# A minibinder against bacterial S-adenosylmethionine decarboxylase

A phenylalanine on a β-strand is the landmark of this site on the bacterial S-adenosylmethionine decarboxylase proenzyme. The site also includes a helical tyrosine and loops bearing aspartates. The binder is a helical miniprotein of 79 residues. All structures and changes in binding described here are computed, and none has been checked by experiment.

Target sequence: MTQPIPSAISPSEVVVPPTGIEWIIDAHGCDQNRLREADRLVALCRDVIGDLGLNVVGQPQVHVFPAPGGVTAVYLLSESHLTLHTYPEYGTATFNLYCCRTRPDWPWRQELTRRLDAFQVSIRSLQRGLAPGSSVAEPLATKRGQR

Starting binder: MFERLEEYIELYKGMSEADRAEVKAAARRQVERDRDHLSPEVRLGVFMNKIKKVAERHDAPSGGDGEEELRAVMREIAA

Backbone model:
């Protein structure tokens, strides 16, 4: 069984499968007050959406929690969705961005550091709907008891 | 990769021994309740926020090797 020389695939040339790719962005050590500021977080999401050429359908759903605070937001997009959830008590902000087509990278690390004072930013992606054996091995994302 | 680590090193260097002890104890108390459920990244983020909170209250000069001590505490909290 011979295989031709594999083509070189640079990390910046990730192919988006027909059933999409999910970007998972986590920022830690953020300024706790900024994680309570809905207007700041909405402006951030607006910039992500605008810079990536995405389109909001209808109005986003934005909810501000009572003490200790926090913001959750869901943006329905014409081809996907963007979600945000912040935990001021831990200084953590989480984002999920689903993409159905190739898009430019967004400078999450630089922008979350600048806007939220993040100490660490983790950026991961999962290609959805790939045949078994052609996907990245699933990490140990077992029971994630979230709120 | 740690963003803004140099900033936190300078804040920690500017803290007294009492303030450093307070920050370490406060961070440990907050994360210990849920340690099995919090990632090292969340735990370190909590510690950094405690540093900023205490540094905002005080402007005391630091003695000696604050950077080495901070890095050691960071490893302990992340473990």

Initially, binder residues Phe2, Glu3, Leu5, Tyr8 and Met48 lie against target Phe119, while Leu38, Val42 and Val46 meet target Tyr90. Each variant is compared with the reference, the best design up to that point. Mutations always refer to the binder.

## The amino terminus and third helix

Phe2Tyr with Glu56Lys is predicted to strengthen binding. Tyr2 keeps the ring contact with target Phe119 and Gln120. Lys56 grazes target Asp31, which Glu56 did not steadily reach, and a positive charge plausibly suits that acidic neighbor. Binder Arg4 gains a hydrogen bond to the target's Ala118 backbone, although Glu3 loses its hold on target Arg109 and Phe119. Neither mutation can be credited alone, and both enter the reference.

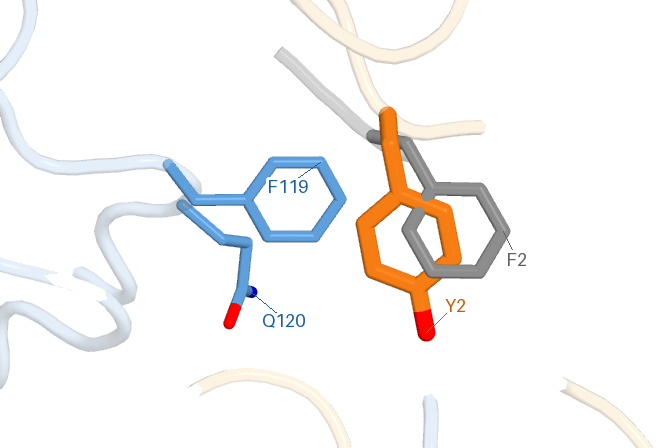
Phe2Tyr beside target Phe119 and Gln120, with the old binder overlaid on the new pose, the old side chain in gray, the new in orange and target residues in blue. Throughout, dashed lines are the polar contacts of just the one model drawn; a bond that most other predictions lack is treated as absent in the text.

Predicted binding improves with Glu3Asp and Asn49Ser. Asp3 lightly touches target Arg109 and Gln120, where Glu3 had no stable partner. Ser49 retains the asparagine's hydrogen bond to the target's Cys30 backbone and adds one to Gly29, suggesting that a short hydroxyl side chain fits this loop well. Binder Lys52 gives up hydrogen bonds to the target backbone, but the pair is carried forward.

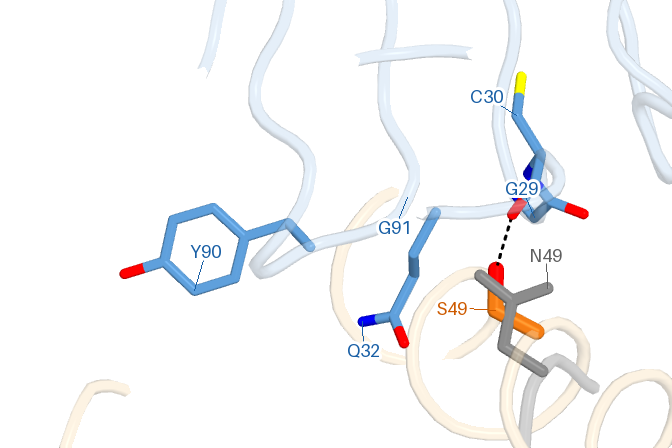
Asn49Ser with target Gly29, Cys30 and Gln32.

Gln30Val together with Met48Phe is predicted to weaken binding. In the second helix, Val30 rests against target Tyr90 but cannot reproduce the glutamine's hydrogen bond to the Glu89 backbone. Phe48 contacts target Phe119 as methionine did. The lost polar bond or the stiffer ring may be responsible, and the reference stands.

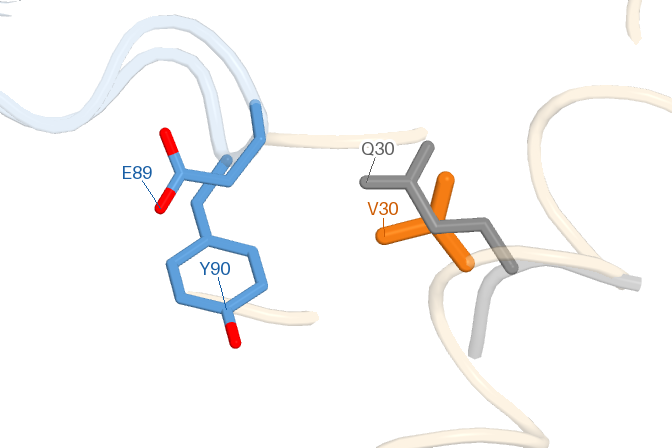
Gln30Val with target Glu89 and Tyr90.

The combination of Met1Val, Leu44Ile and His58Ser improves predicted binding. Val1, like methionine, only brushes target Gln120, and loop position 58 has no steady contact before or after. Ile44 reaches target Phe119, which Leu44 did not, making added hydrophobic packing a plausible explanation. Binder Asp34 also settles against target Tyr90. All three mutations are kept. In this reference, Asp3 forms a salt bridge with target Arg109 and hydrogen bonds with Gln120 and the Val121 backbone.

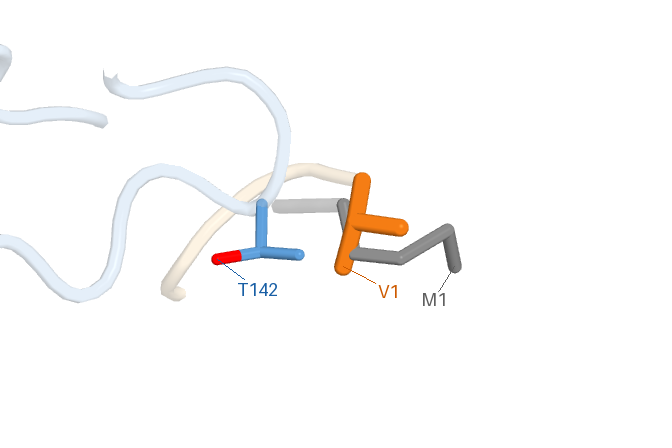
Met1Val with target Thr142.

Leu38Met with Lys52Glu is predicted to weaken binding greatly. In the reference, Leu38 lies against target Tyr90 and Lys52 forms a salt bridge with target Asp117. The variant cannot be placed reliably, so its contacts are unknown, though repulsion between Glu52 and Asp117 is a reasonable suspicion. The pair is discarded.

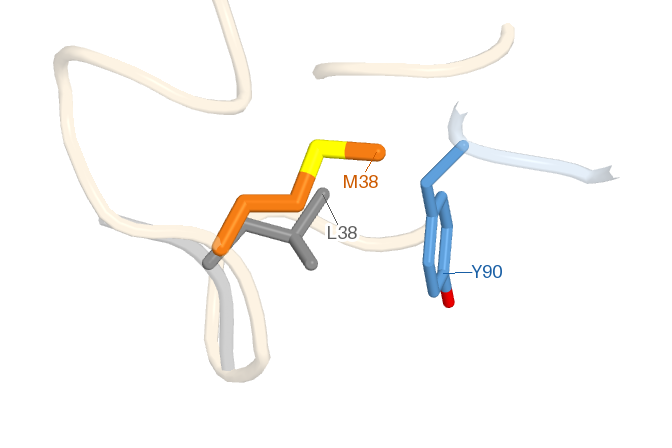
Leu38Met beside target Tyr90, with the variant overlaid on the earlier pose.

## Around target Arg109 and Phe119

With Asp3Glu and Tyr8Phe, predicted binding is reduced. Glu3 keeps the negative charge but none of the aspartate's steady contacts, perhaps because its extra methylene misplaces the carboxylate. In the first helix, Phe8 still meets target Phe119, but lacks the tyrosine hydroxyl. Neither change is retained.

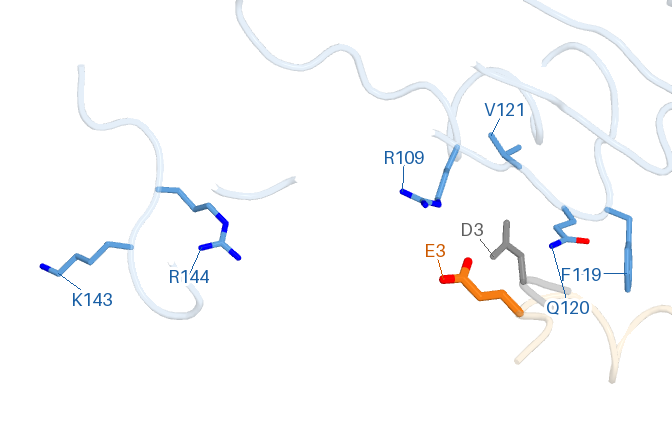
Asp3Glu with target Arg109, Gln120 and Val121.

A large drop in predicted binding follows Asp3Val and Tyr8Asn. Val3 touches target Arg109, Thr113 and Phe119 and makes a backbone hydrogen bond with Phe119, yet it cannot form a salt bridge. Asn8 remains against Phe119 without an aromatic ring, and binder Arg4 loses its bonds to the target's Asp117 and Ala118 backbone. The new contacts apparently fail to compensate, and the variant is dropped.

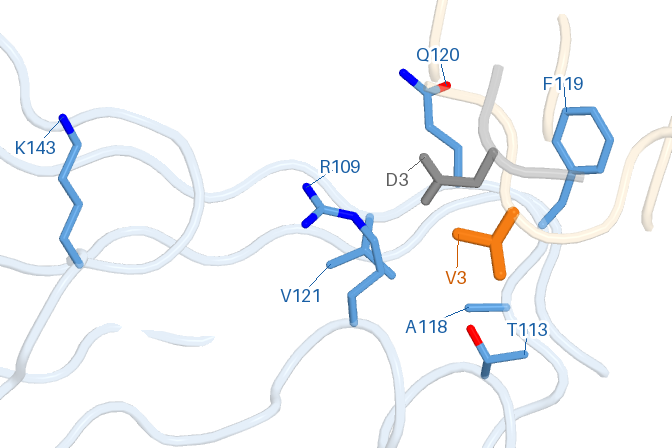
Asp3Val with target Arg109, Thr113 and Phe119.

Tyr8Phe paired with Ile44Met sharply reduces predicted binding. Phe8 stays on target Phe119, but the flexible Met44 scarcely reaches the ring that isoleucine packed against. Binder Asp3, although unchanged, releases target Gln120 and Val121, suggesting that packing here helps position the amino-terminal loop. The reference is kept.

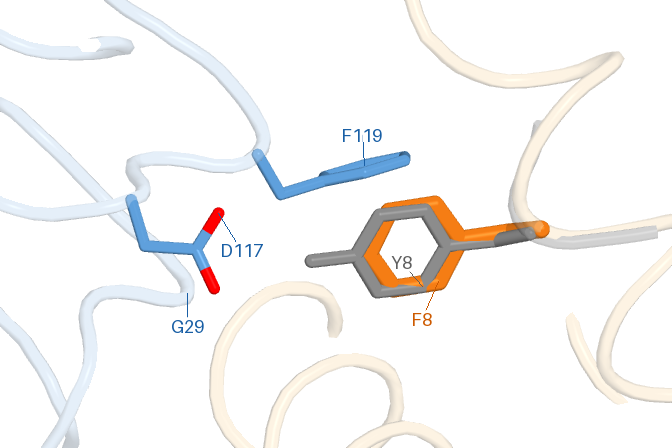
Tyr8Phe with target Gly29, Asp117 and Phe119.

Asp3Asn with Tyr8Phe is predicted to weaken binding severely. Phe8 again contacts target Phe119, while neutral Asn3 merely skims Arg109 and loses the aspartate's salt bridge and hydrogen bonds. This rejected variant differs from the glutamate version only at position 3 and fares worse, so charge seems to matter there as well as length.

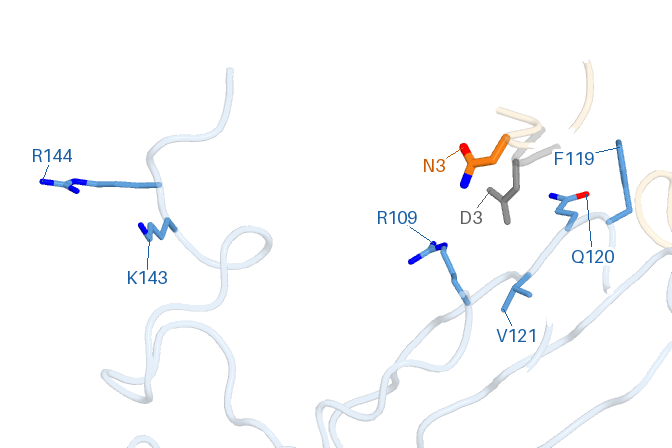
Asp3Asn with target Arg109, Gln120 and Val121.

For Gly45Leu and Met48Leu, predicted binding is much reduced. Gly45, in the third helix, sits close to target His28, Gly29 and Tyr90, and Met48 lies on Phe119. No dependable pose emerges, and the pair is set aside. A leucine may simply not fit where glycine allows a close approach, although the change at 48 could contribute.

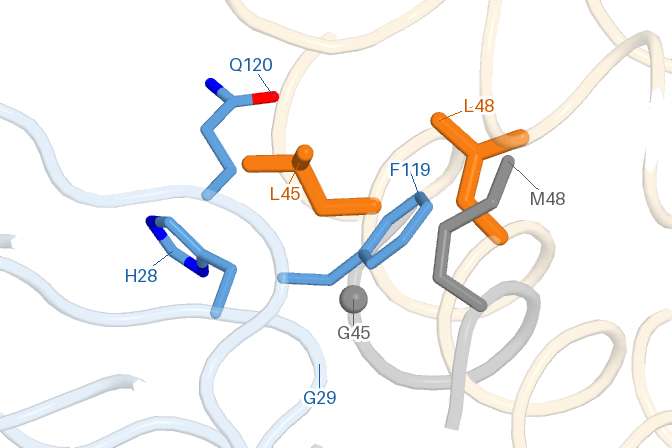
Gly45Leu and Met48Leu with target His28, Gly29 and Phe119.

Arg4Leu, Tyr8Asn and Asp34Tyr together are predicted to weaken binding substantially. Leucine cannot supply Arg4's salt bridge to target Asp117 or its hydrogen bonds to the target backbone. The variant also removes the Tyr8 ring from target Phe119 and replaces the carboxylate bonded to target Tyr90. Its pose is too uncertain to apportion blame, and it is not adopted.

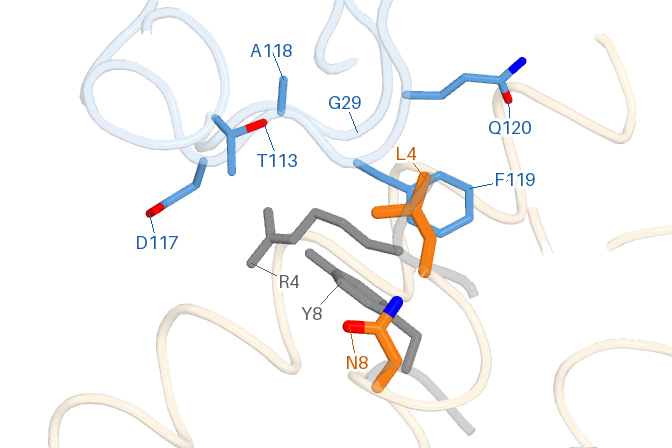
Arg4Leu and Tyr8Asn with target Asp117, Ala118 and Phe119.

## Target Tyr90 and the rest of the interface

Predicted binding falls with Tyr2Glu and Asp34Glu. Glu34 preserves the aspartate's hydrogen bond and packing with target Tyr90, whereas Glu2 loses the tyrosine's contacts with target Phe119 and Gln120. The backbone of binder Asp3 also lets go of Gln120. The missing ring is the likelier cause, and the reference remains.

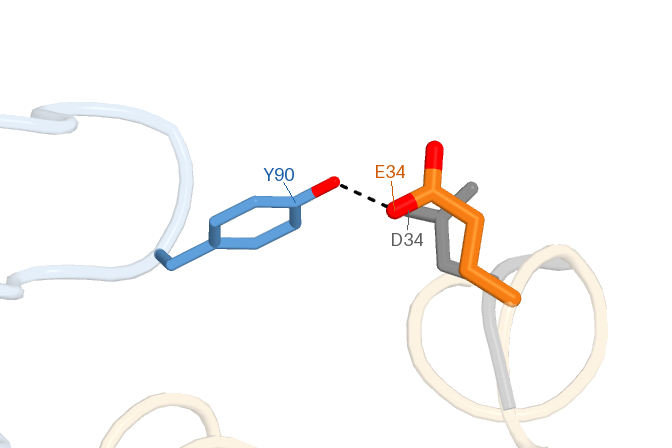
Asp34Glu with target Tyr90.

Tyr2Asn with Val42Phe is predicted to weaken binding. Phe42 extends the valine's contact with target Tyr90 to His28 and Thr92. Asn2, however, finds no steady partner, and binder Asp3 loses its salt bridge to target Arg109. This again suggests that a ring at position 2 steadies the loop. Both mutations are rejected, leaving the value of Phe42 alone unresolved.

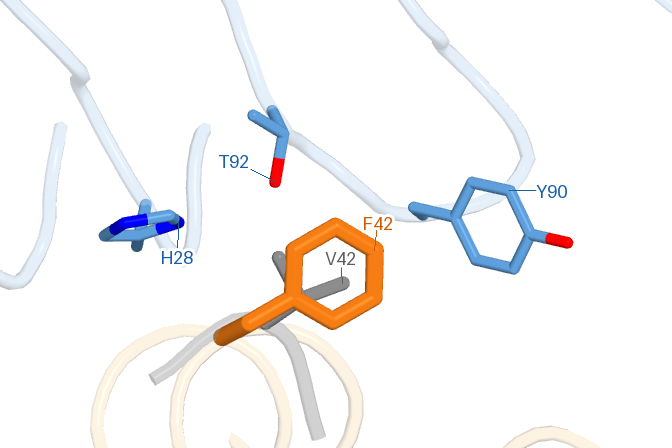
Val42Phe with target His28, Tyr90 and Thr92.

Asp34Ser and Leu38Tyr bring a large reduction in predicted binding. Ser34 leaves target Tyr90, while Tyr38 keeps the leucine's packing and hydrogen-bonds to Tyr90 itself. Elsewhere, binder Gln30 parts from target Glu89, and Ile44 from target Phe119. The bulkier residue or the missing carboxylate may disturb the wider fit, and neither is kept.

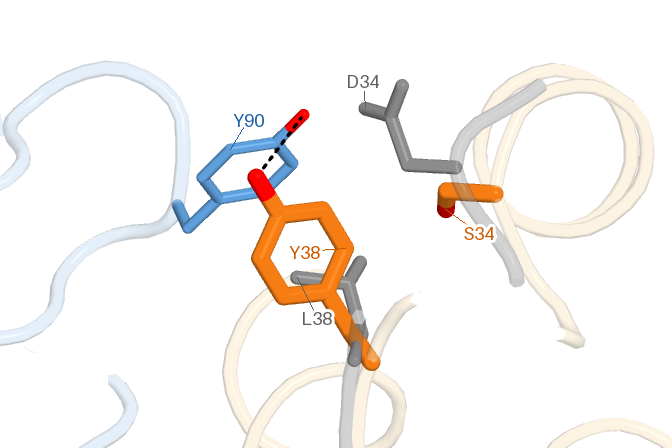
Leu38Tyr and Asp34Ser with target Tyr90.

With Leu5Gln, Asp34Pro and Val42Ala, predicted binding is greatly reduced. Position 5 remains at the fringe of target Phe119. Pro34 loses target Tyr90 and may distort the second helix, while the smaller Ala42 touches target His28 instead of Tyr90. Binder His37 gains a hydrogen bond to Tyr90, but Gln30 and Ser49 lose theirs to target Glu89 and Gly29. The variant is discarded.

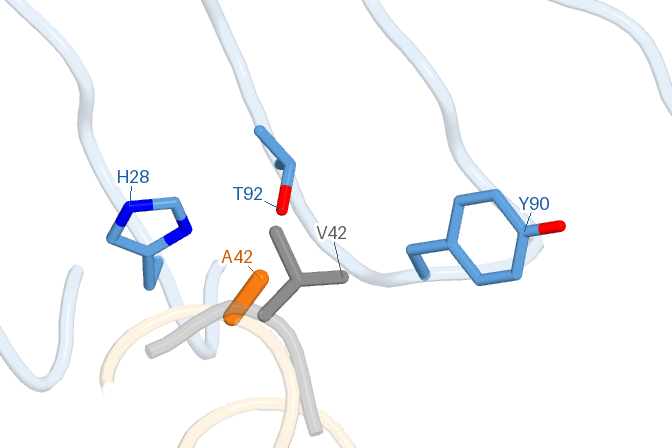
Val42Ala with target His28, Tyr90 and Thr92.

Tyr8Leu, Gln30Ile and Leu38Met are jointly predicted to weaken binding markedly. Leu8 and Met38 still meet target Phe119 and Tyr90, respectively, but Ile30 loses the bond to target Glu89. The pose shifts, bringing binder Glu7 and Leu11 onto Phe119 while Tyr2 leaves it and Asp34 leaves Tyr90. Hydrophobic contact alone seems insufficient to hold the orientation, and the reference is unchanged.

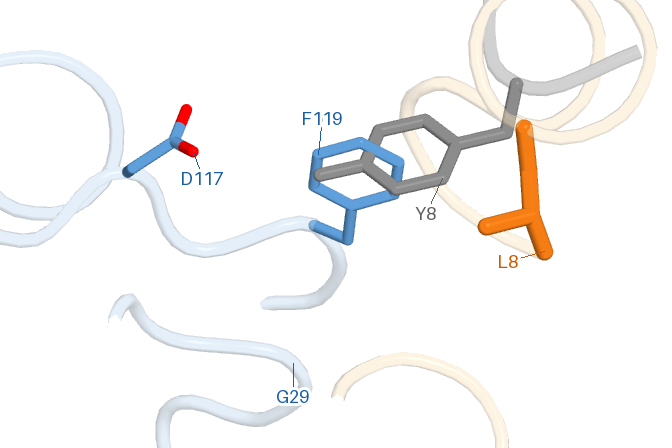
Tyr8Leu with target Gly29, Asp117 and Phe119.

## The resulting interface

The best design carries Met1Val, Phe2Tyr, Glu3Asp, Leu44Ile, Asn49Ser, Glu56Lys and His58Ser. Its interface is modelled with confidence, and its predicted binding is much improved over the start.

Final binder: VYDRLEEYIELYKGMSEADRAEVKAAARRQVERDRDHLSPEVRIGVFMSKIKKVAKRSDAPSGGDGEEELRAVMREIAA

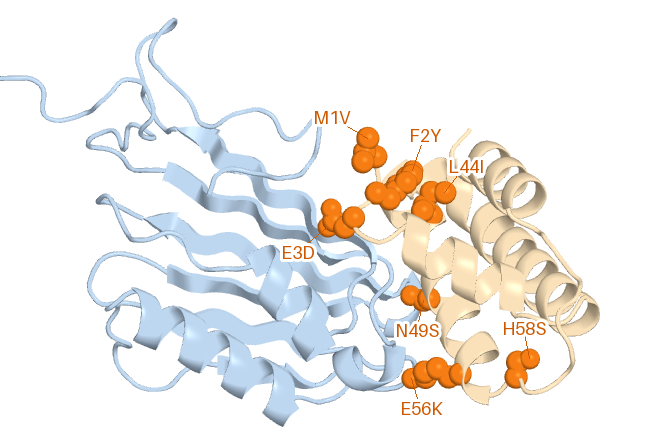
The final complex, with the target in pale blue, the binder in pale orange and side chains that differ from the start as orange spheres.

Because mutations came in groups, preferences at single positions are inferences. Around target Phe119, the predictions favor an aromatic residue at binder position 2, tyrosine at 8, isoleucine at 44 and methionine at 48. Around target Tyr90, they favor a carboxylate at 34 and aliphatic packing from Leu38, Val42 and Val46, with glycine at 45 allowing a close approach.

The favored polar contacts pair binder Asp3 with target Arg109, binder Arg4 and Lys52 with target Asp117, and binder Lys56 with target Asp31. Binder Gln30 and Ser49 supply hydrogen bonds to the target backbone. The predictions argue against lengthening or neutralizing Asp3, removing the ring at 2, replacing Tyr8, enlarging Gly45, placing an acid at 52, or trading these polar anchors for hydrophobic side chains.